Mutating a minibinder against a Gulosibacter response regulator

The target was a response regulator from Gulosibacter: MAPTSVVIVEPHLLVREGFSLILGAHPDFSVVGTADSVDAMVPLVNAEHPELLCVAAKFDDGTTVVDALERLLHVEGARPRVLLLTGKRDDEVVEVATRRGVVGVISKFSTPEDIVLAVRAAVRPDAAPAAR

The starting minibinder had this sequence: SNLPKGRRMTPADAEDVFRDLSRKINEYRQAVMRGRKRYDPAEWGRIKREAEEVLERVRRSNPEIYKSVGFYVRYVLKKFEGEFEALLQ

Here is the predicted structure of the unmutated complex.
């Protein structure tokens, strides 16, 4: 099977690089790019057409995953699935993102093993959003 | 960043740790890679020691969070050290 193409959209260097290393160690995924903001995400999605985005809840410029989901309505081609990466006190954003159809929610601070399991669940054809 | 003593480290505490460490590491890397600062192994060594001190505090307070935080920090530090050492060749 061809690997699932993944883009990671996360403002914090350690989490962004760590997710890339964790997923990149597994042949079922290909991390085709990373972005640290919603503005940087859009051209990357249009260039790489990833199957999955792993997107942080909040960004340094005050934007959120809700802003990312809005921008994805206007990308070229099929929209990627979105897995939400949560940190502290994100409950309201998680609720809105779940209604907007993210395919799952995982803590940034889960073990590497649980991160891989969550990403695998998010890419299954019948994946459904899971509120956390 | 300081972790509250006597309390289990929460995901929010871990995020603050990542934010602080991420900012410091990224600032040093950007300065070196853009030519604004010459790579200095002694200065980098101090940054690595600071990171390990934070990781030890996390390990003692919340071993479950340590598994992810330790993994992220150590891999990134090793990756960037390799980039810096390539500049010396």
């Amino acid at each position: 099977m061809a690997p699932t193409s993944v883009v990671i959209v996360e403002p914090h260097l350690l989490v962004r690089e760590g997710f890339s290393l964790i997923l990149g160690a597994h042949p079922d995924f290909s991390v085709v790019g990373t972005a640290d903001s919603v503005d940087a995400m859009v051209p990357l999605v249009n260039a790489e057409h990833p199957e999955l985005l792993c997107v942080a809840a909040k960004f340094d410029d005050g934007t959120t995953v809700v802003d990312a989901l809005e921008r994805l309505l206007h990308v070229e081609g099929a929209r990627p699935r979105v897995l939400l990466l949560t940190g502290k006190r994100d409950d309201e954003v998680v609720e809105v993102a779940t209604r907007r159809g993210v395919v799952g929610v995982i803590s940034k601070f889960s073990t590497p093993e649980d991160i891989v399991l969550a990403v695998r669940a998010a890419v299954r054809p019948d994946a459904a959003p899971a509120a956390r | 960043s300081n972790l509250p003593k006597g309390r289990r480290m929460t995901p929010a505490d871990a995020e603050d740790v990542f934010r602080d460490l991420s900012r410091k590491i990224n600032e040093y890397r950007q300065a070196v890679m853009r030519g604004r600062k010459r790579y200095d192994p002694a200065e980098w060594g101090r940054i690595k020691r600071e990171a390990e001190e934070v990781l030890e505090r996390v390990r003692r307070s919340n071993p479950e969070i340590y598994k992810s935080v330790g993994f992220y920090v150590r891999y990134v530090l090793k990756k960037f050290e390799g980039e810096f050492e390539a500049l010396l060749q």

All structures and outcomes described here were predicted by computer, and none has been tested in the laboratory.

The first mutant changed binder Glu15 to Lys. This glutamate, in the first helix, had formed a salt bridge with target Lys108, hydrogen-bonded to the backbone of Lys88 and rested against Phe109. Computed binding went down sharply, and the mutant could not be placed reliably on the target. A positive charge between two target lysines probably turned attraction into repulsion.

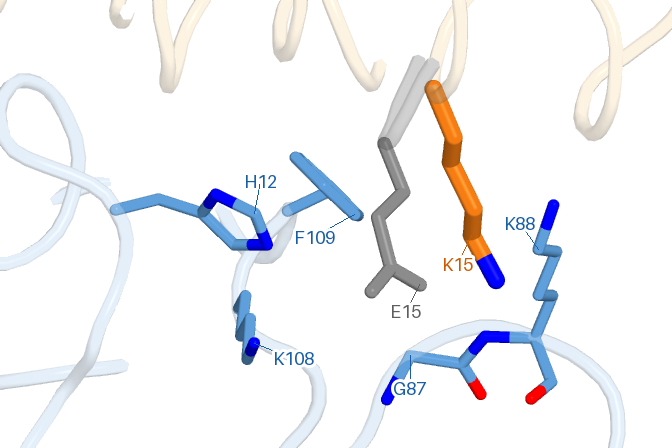
Glu15 to Lys, laid onto the parent's pose near target Lys88, Lys108 and Phe109, with the old side chain gray, the new one orange and target residues blue. Each close-up shows one of several predicted models, with close polar atoms joined by dashes; the discussion ignores those that don't recur across predictions.

Next, binder Ser22 was changed to Asn. The serine had touched target Leu14 and hydrogen-bonded to the backbone of Leu13 and Leu14. The predicted effect was negative. Asparagine kept those hydrogen bonds but leaned against target His12 and Leu13 instead, suggesting that a larger side chain fitted less comfortably so near the target backbone.

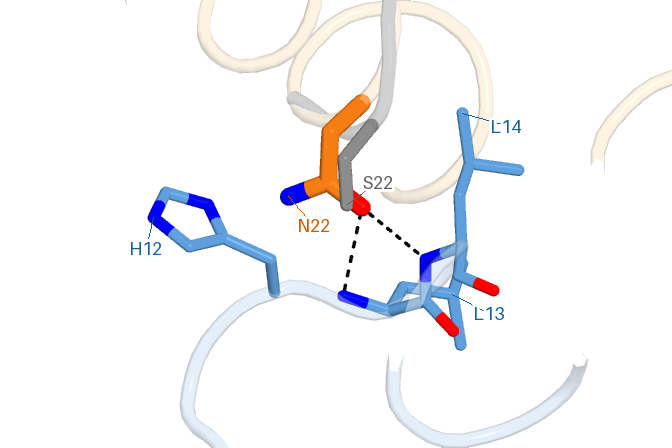
Ser22 to Asn, beside target His12, Leu13 and Leu14.

One mutant combined Ala14 to Phe, Asp16 to Trp and Ile25 to Met. Ala14 had touched target Phe109, Asp16 had no consistent partner, and Ile25 had grazed target Leu13 and Leu14. Together the mutations were predicted to weaken binding. Phe14 still met target Phe109, Trp16 found no partner, and Met25 settled against target Leu14. These contacts did not explain the loss.

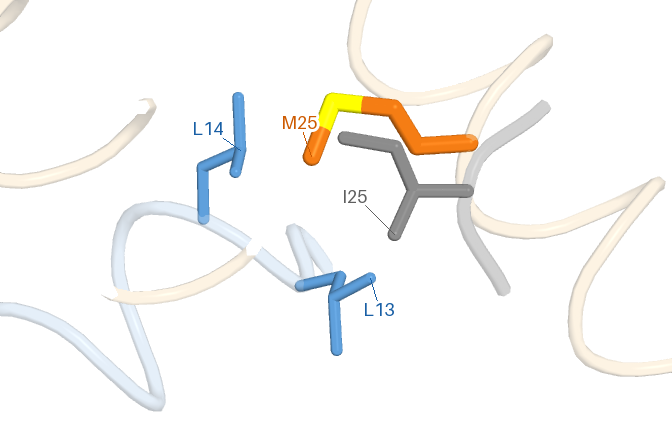
Ile25 to Met, with target Leu13 and Leu14.

Pro11 to Val, Glu64 to His and Tyr72 to Gln came next. Pro11 had brushed target Phe109, and Glu64 had no regular contact. Tyr72, in the binder's third helix, had lain against target Leu14, Val15, Gly18 and Phe19 while hydrogen-bonding to the Lys108 backbone. Computed binding fell. Val11 touched Phe109 more fully and His64 stayed unengaged, while Gln72 retained only the hydrogen bond. Losing the ring from a hydrophobic patch was a plausible cause, though this mutant did not isolate it.

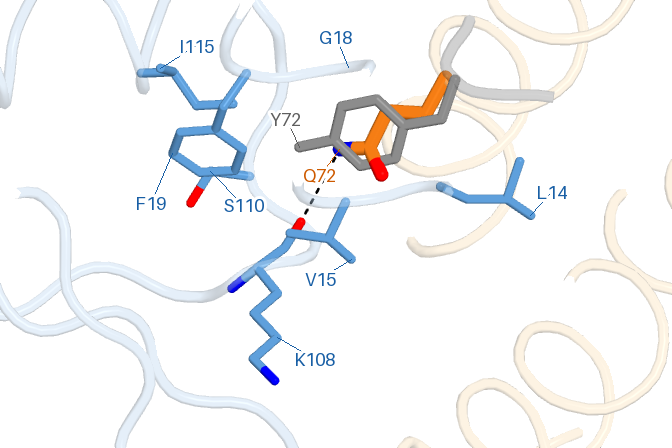
Tyr72 to Gln, among target Leu14, Val15, Gly18, Phe19 and Lys108.

Ser22 to Tyr was paired with Val69 to Ile. Ser22 had hydrogen-bonded to the target backbone at Leu13 and Leu14, and Val69 had only skimmed target Phe109. The predicted effect was strongly negative, with no dependable model of the complex. Tyrosine may have been too bulky for the serine's place, although Ile69 could also have contributed.

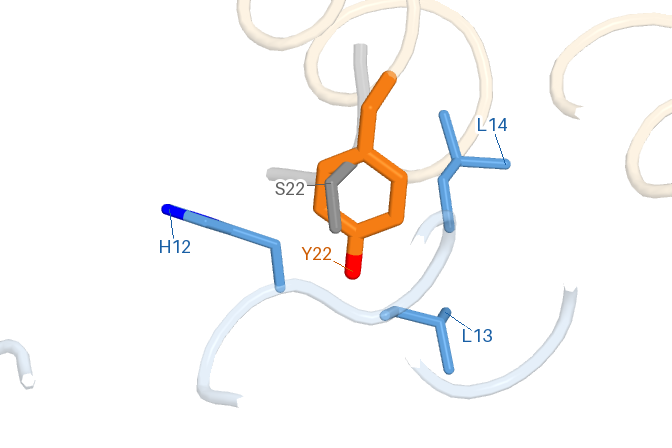
Ser22 to Tyr, near target His12, Leu13 and Leu14.

Binder Glu15, the partner of target Lys88, Lys108 and Phe109, was then changed to Arg. This was predicted to weaken binding greatly, and the binder's position became uncertain. Arginine and lysine differ in shape but share a positive charge, so their similar outcomes pointed to repulsion by the target's lysines.

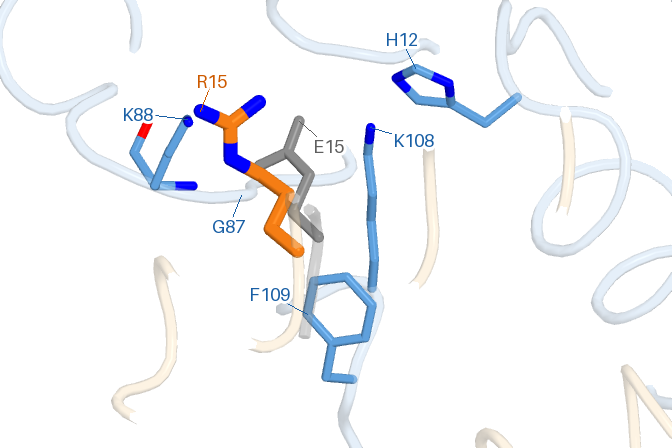
Glu15 to Arg, laid onto the parent's pose beside target Lys88, Lys108 and Phe109.

Another mutant carried Pro11 to Val, Ser68 to Tyr and Phe80 to Met. Pro11 had grazed target Phe109, Ser68 had touched that residue and hydrogen-bonded to its backbone, and Phe80 had rested on target Leu13. Computed binding went down. All three replacements kept those contacts, while binder Lys67 lost touch with target Thr111. The larger Tyr68 might have shifted its neighbor, but the cause remained unclear.

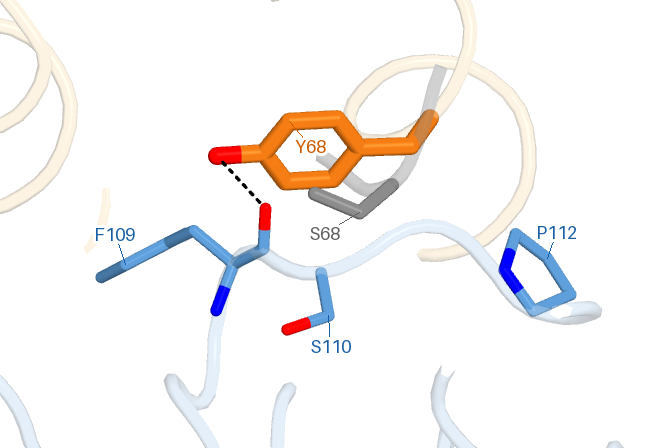
Ser68 to Tyr, with target Phe109, Ser110 and Pro112.

Ala12 to Gly, Ile25 to His and Phe80 to Val were made together. Ala12 had touched target Lys88, Ile25 had brushed target Leu13 and Leu14, and Phe80 had lain against Leu13. Predicted binding dropped steeply, leaving no trustworthy structure to inspect. Glycine can loosen a helix, and the other mutations reduced hydrophobic surface near Leu13, so any or all could have mattered.

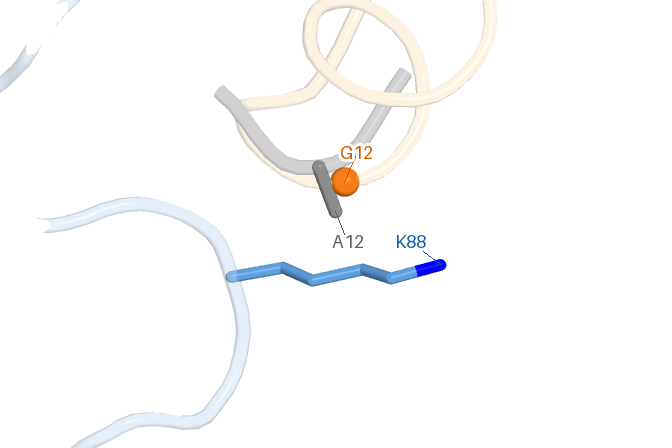
Ala12 to Gly, laid onto the parent's pose next to target Lys88.

With the starting design still serving as the parent sequence, Asn26 to Asp was combined with Tyr75 to Ser. Asn26 had contacted target Leu13, and Tyr75 target Leu21. The pair was predicted to strengthen binding, and both mutations were carried forward. Asp26 still touched Leu13, Ser75 scarcely reached Leu21, and binder Phe18 gained contact with target His12. The ring at position 75 appeared dispensable, but the contacts did not show which mutation helped or why.

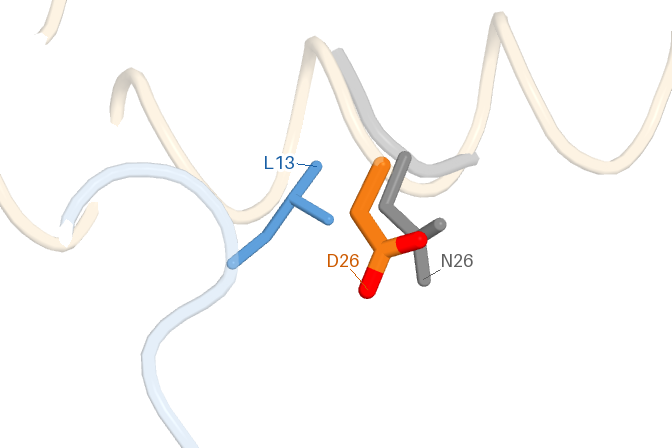
Asn26 to Asp, beside target Leu13.

The following mutant changed Ile25 to Val. In the new parent sequence, this isoleucine had rested against target Leu14. Computed binding went up, and Val25 was kept. Valine made only light contact with target Leu13 and Leu14. Being one carbon smaller, it may have let the first helix sit more comfortably while remaining hydrophobic.

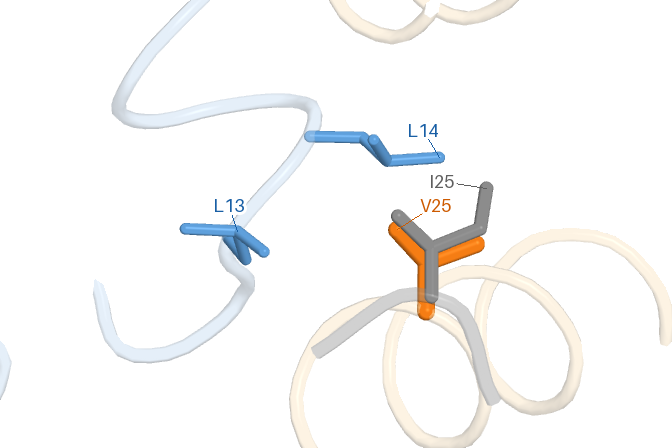
Ile25 to Val, with target Leu13 and Leu14.

Phe18 to Leu was then tried with Lys79 to Tyr. Phe18 had contacted target Leu14, Val15 and Phe109, while Lys79 had formed a salt bridge with target Glu17 and touched Leu21. Predicted binding was essentially unchanged, so neither mutation was retained. Leu18 kept the same partners, and Tyr79 kept target Leu21 but lost the salt bridge. Among other shifts, binder Glu15 regained its bridge to target Lys108, which had been absent from this parent's model. Gains and losses may have canceled out.

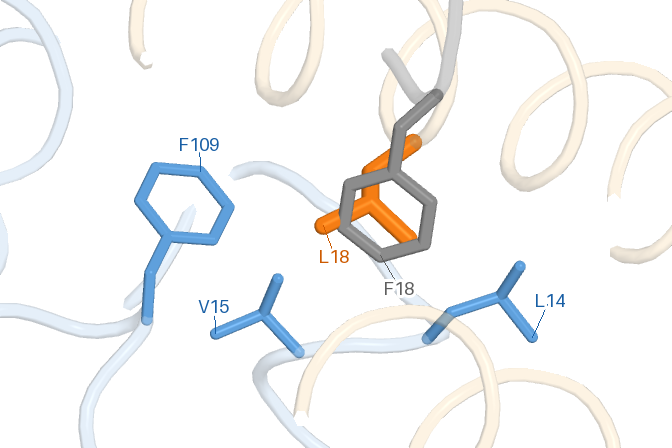
Phe18 to Leu, among target Leu14, Val15 and Phe109.

Binder Arg29, which had no lasting contact with the target, was changed to Glu. The predicted effect was neutral, and the parent sequence stayed as it was. Glutamate found no partner either, which probably explained why a charge reversal mattered so little here.

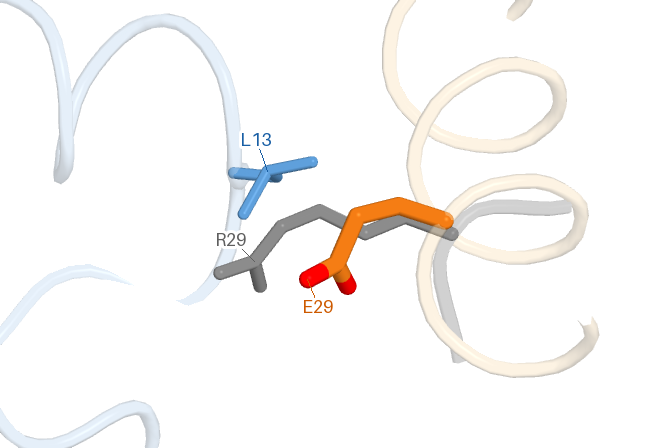
Arg29 to Glu, shown with target Leu13.

Next came Asp16 to Pro. In the current parent sequence, this aspartate had formed a salt bridge with target Arg89. Computed binding decreased. Pro16 had no stable partner, and binder Glu15 lost its hydrogen bond to the target Lys88 backbone, although the binder gained contacts with target Lys108 and Phe109. Besides removing a charge, proline lacks the backbone hydrogen needed within a helix and may have distorted this one.

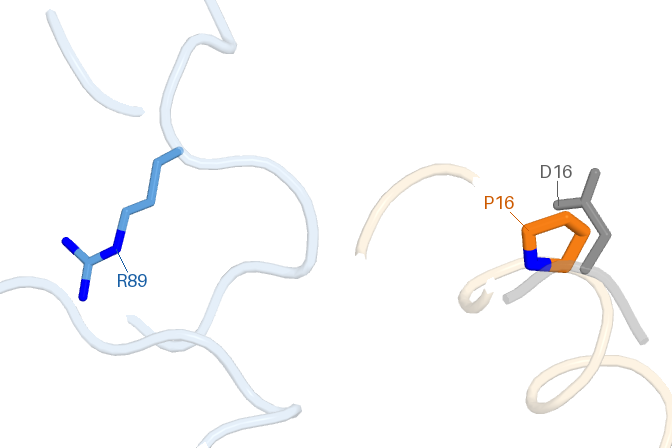
Asp16 to Pro, near target Arg89.

A further mutant combined Glu15 to Asp, Leu21 to Lys and Phe71 to Leu. Glu15 had engaged target Lys88 and Phe109, the binder's Leu21 had grazed target Leu14, and Phe71 had lain against target Ile22 and Pro112. The combination was predicted to weaken binding severely. Asp15 formed a salt bridge with target Lys108 but lost the hydrogen bond to the Lys88 backbone. Lys21 remained marginal, Leu71 lost steady contact, and binder Phe18 and Tyr72 both parted from target Val15. Poorer hydrophobic contact was a likely contributor, but no single mutation could be blamed.

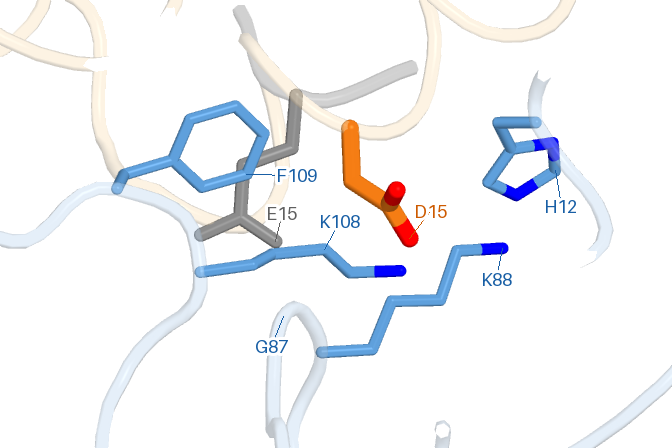
Glu15 to Asp, with target Gly87, Lys88, Lys108 and Phe109.

Pro11 to Glu, Ala14 to Gly and Phe18 to Leu were introduced together. Pro11 had brushed target Lys88, Ala14 had no consistent contact in this parent, and Phe18 had touched target Leu14, Val15 and Phe109. The predicted effect was positive, and all three joined the parent sequence. Glu11 rested on Phe109, Gly14 grazed it, and Leu18 kept Val15 and Phe109, while binder Glu15 recovered its salt bridge with target Lys108. Smaller side chains may have let the helix settle around Phe109, though the separate contributions were unresolved.

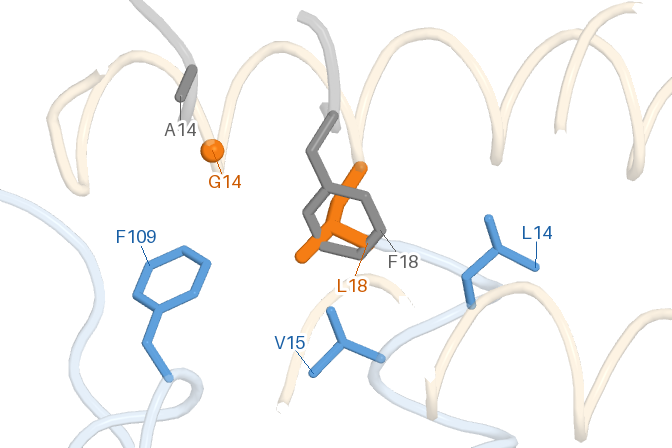
Phe18 to Leu and Ala14 to Gly, beside target Leu14, Val15 and Phe109.

Ser22 to Tyr was then made on its own. The serine had touched target His12 and Leu13 and hydrogen-bonded to the backbone of Leu13 and Leu14. Computed binding fell by a large margin. Tyrosine met target Leu14 and Val15 but lost those hydrogen bonds, and binder Leu18 came away from target Val15 and Phe109. Together with the milder loss for asparagine, this suggested a tight site suited to a small polar residue.

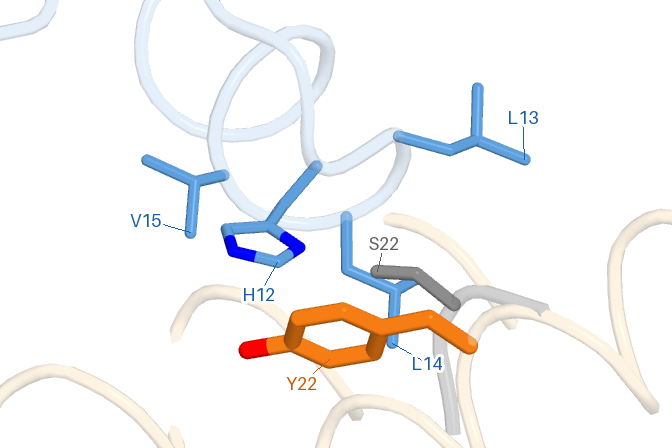
Ser22 to Tyr, among target His12, Leu13, Leu14 and Val15.

Tyr72 to Gln was also tested alone. The tyrosine had contacted target Leu14, Val15, Gly18 and Lys108 and hydrogen-bonded to the Lys108 backbone. The mutation was predicted to weaken binding. Glutamine only skimmed target Gly18 and Phe19, and a new hydrogen bond from binder Ser68 to the target Ser110 backbone apparently did not compensate. A flexible polar side chain was probably a poor substitute for a ring on this hydrophobic surface.

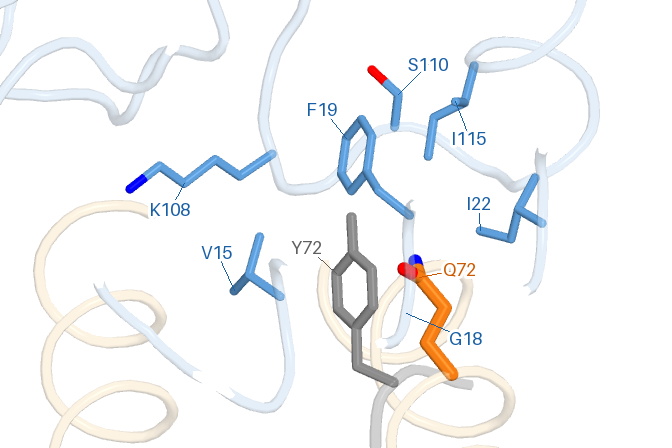
Tyr72 to Gln, with target Val15, Gly18, Phe19, Lys108 and Ser110.

The best design overall carried Pro11 to Glu, Ala14 to Gly, Phe18 to Leu, Ile25 to Val, Asn26 to Asp and Tyr75 to Ser. Its predicted binding was far stronger than that of the starting design, and its interface was modelled with confidence.

Its sequence was: SNLPKGRRMTEADGEDVLRDLSRKVDEYRQAVMRGRKRYDPAEWGRIKREAEEVLERVRRSNPEIYKSVGFYVRSVLKKFEGEFEALLQ

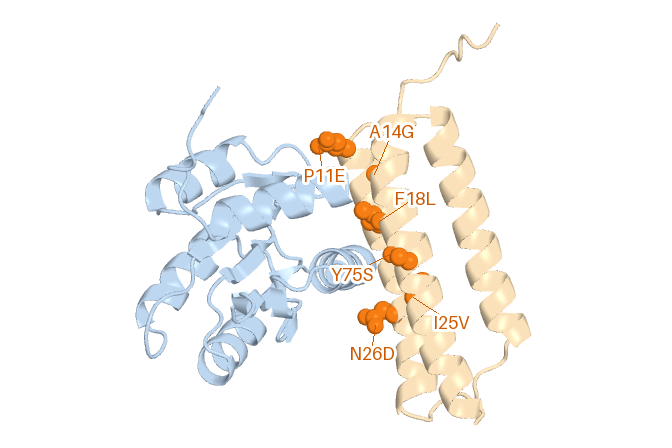
The whole final complex, with the target pale blue, the binder pale orange and side chains that differ from the start as orange spheres.

The predictions favored a binder that met this target with its first and third helices, and single mutations gave the clearest evidence for three anchors. Position 15 favored a negatively charged glutamate beside target Lys88 and Lys108. Position 22 favored a small serine that could hydrogen-bond to the backbone of target Leu13 and Leu14. Position 72 favored a tyrosine, covering target Leu14, Val15 and Gly18 while reaching the Lys108 backbone. Near the serine, position 25 did better with valine than with isoleucine.

Other preferences were less certain because those positions changed only in combination. The best design placed hydrophobic Leu18 against target Val15 and Phe109, Phe71 against target Ile22 and Pro112, and Phe80 against target Leu13. It kept a small Ser68 at the backbone of target Phe109 and paired Lys79 with target Glu17, although one mutant gave up that salt bridge at no net predicted cost.

The predictions argued against a positive charge at binder position 15, a larger residue at 22, proline at 16 and loss of the ring at 72. They also gave no general reward for bulk, since the favored design had smaller side chains at several positions around its anchors.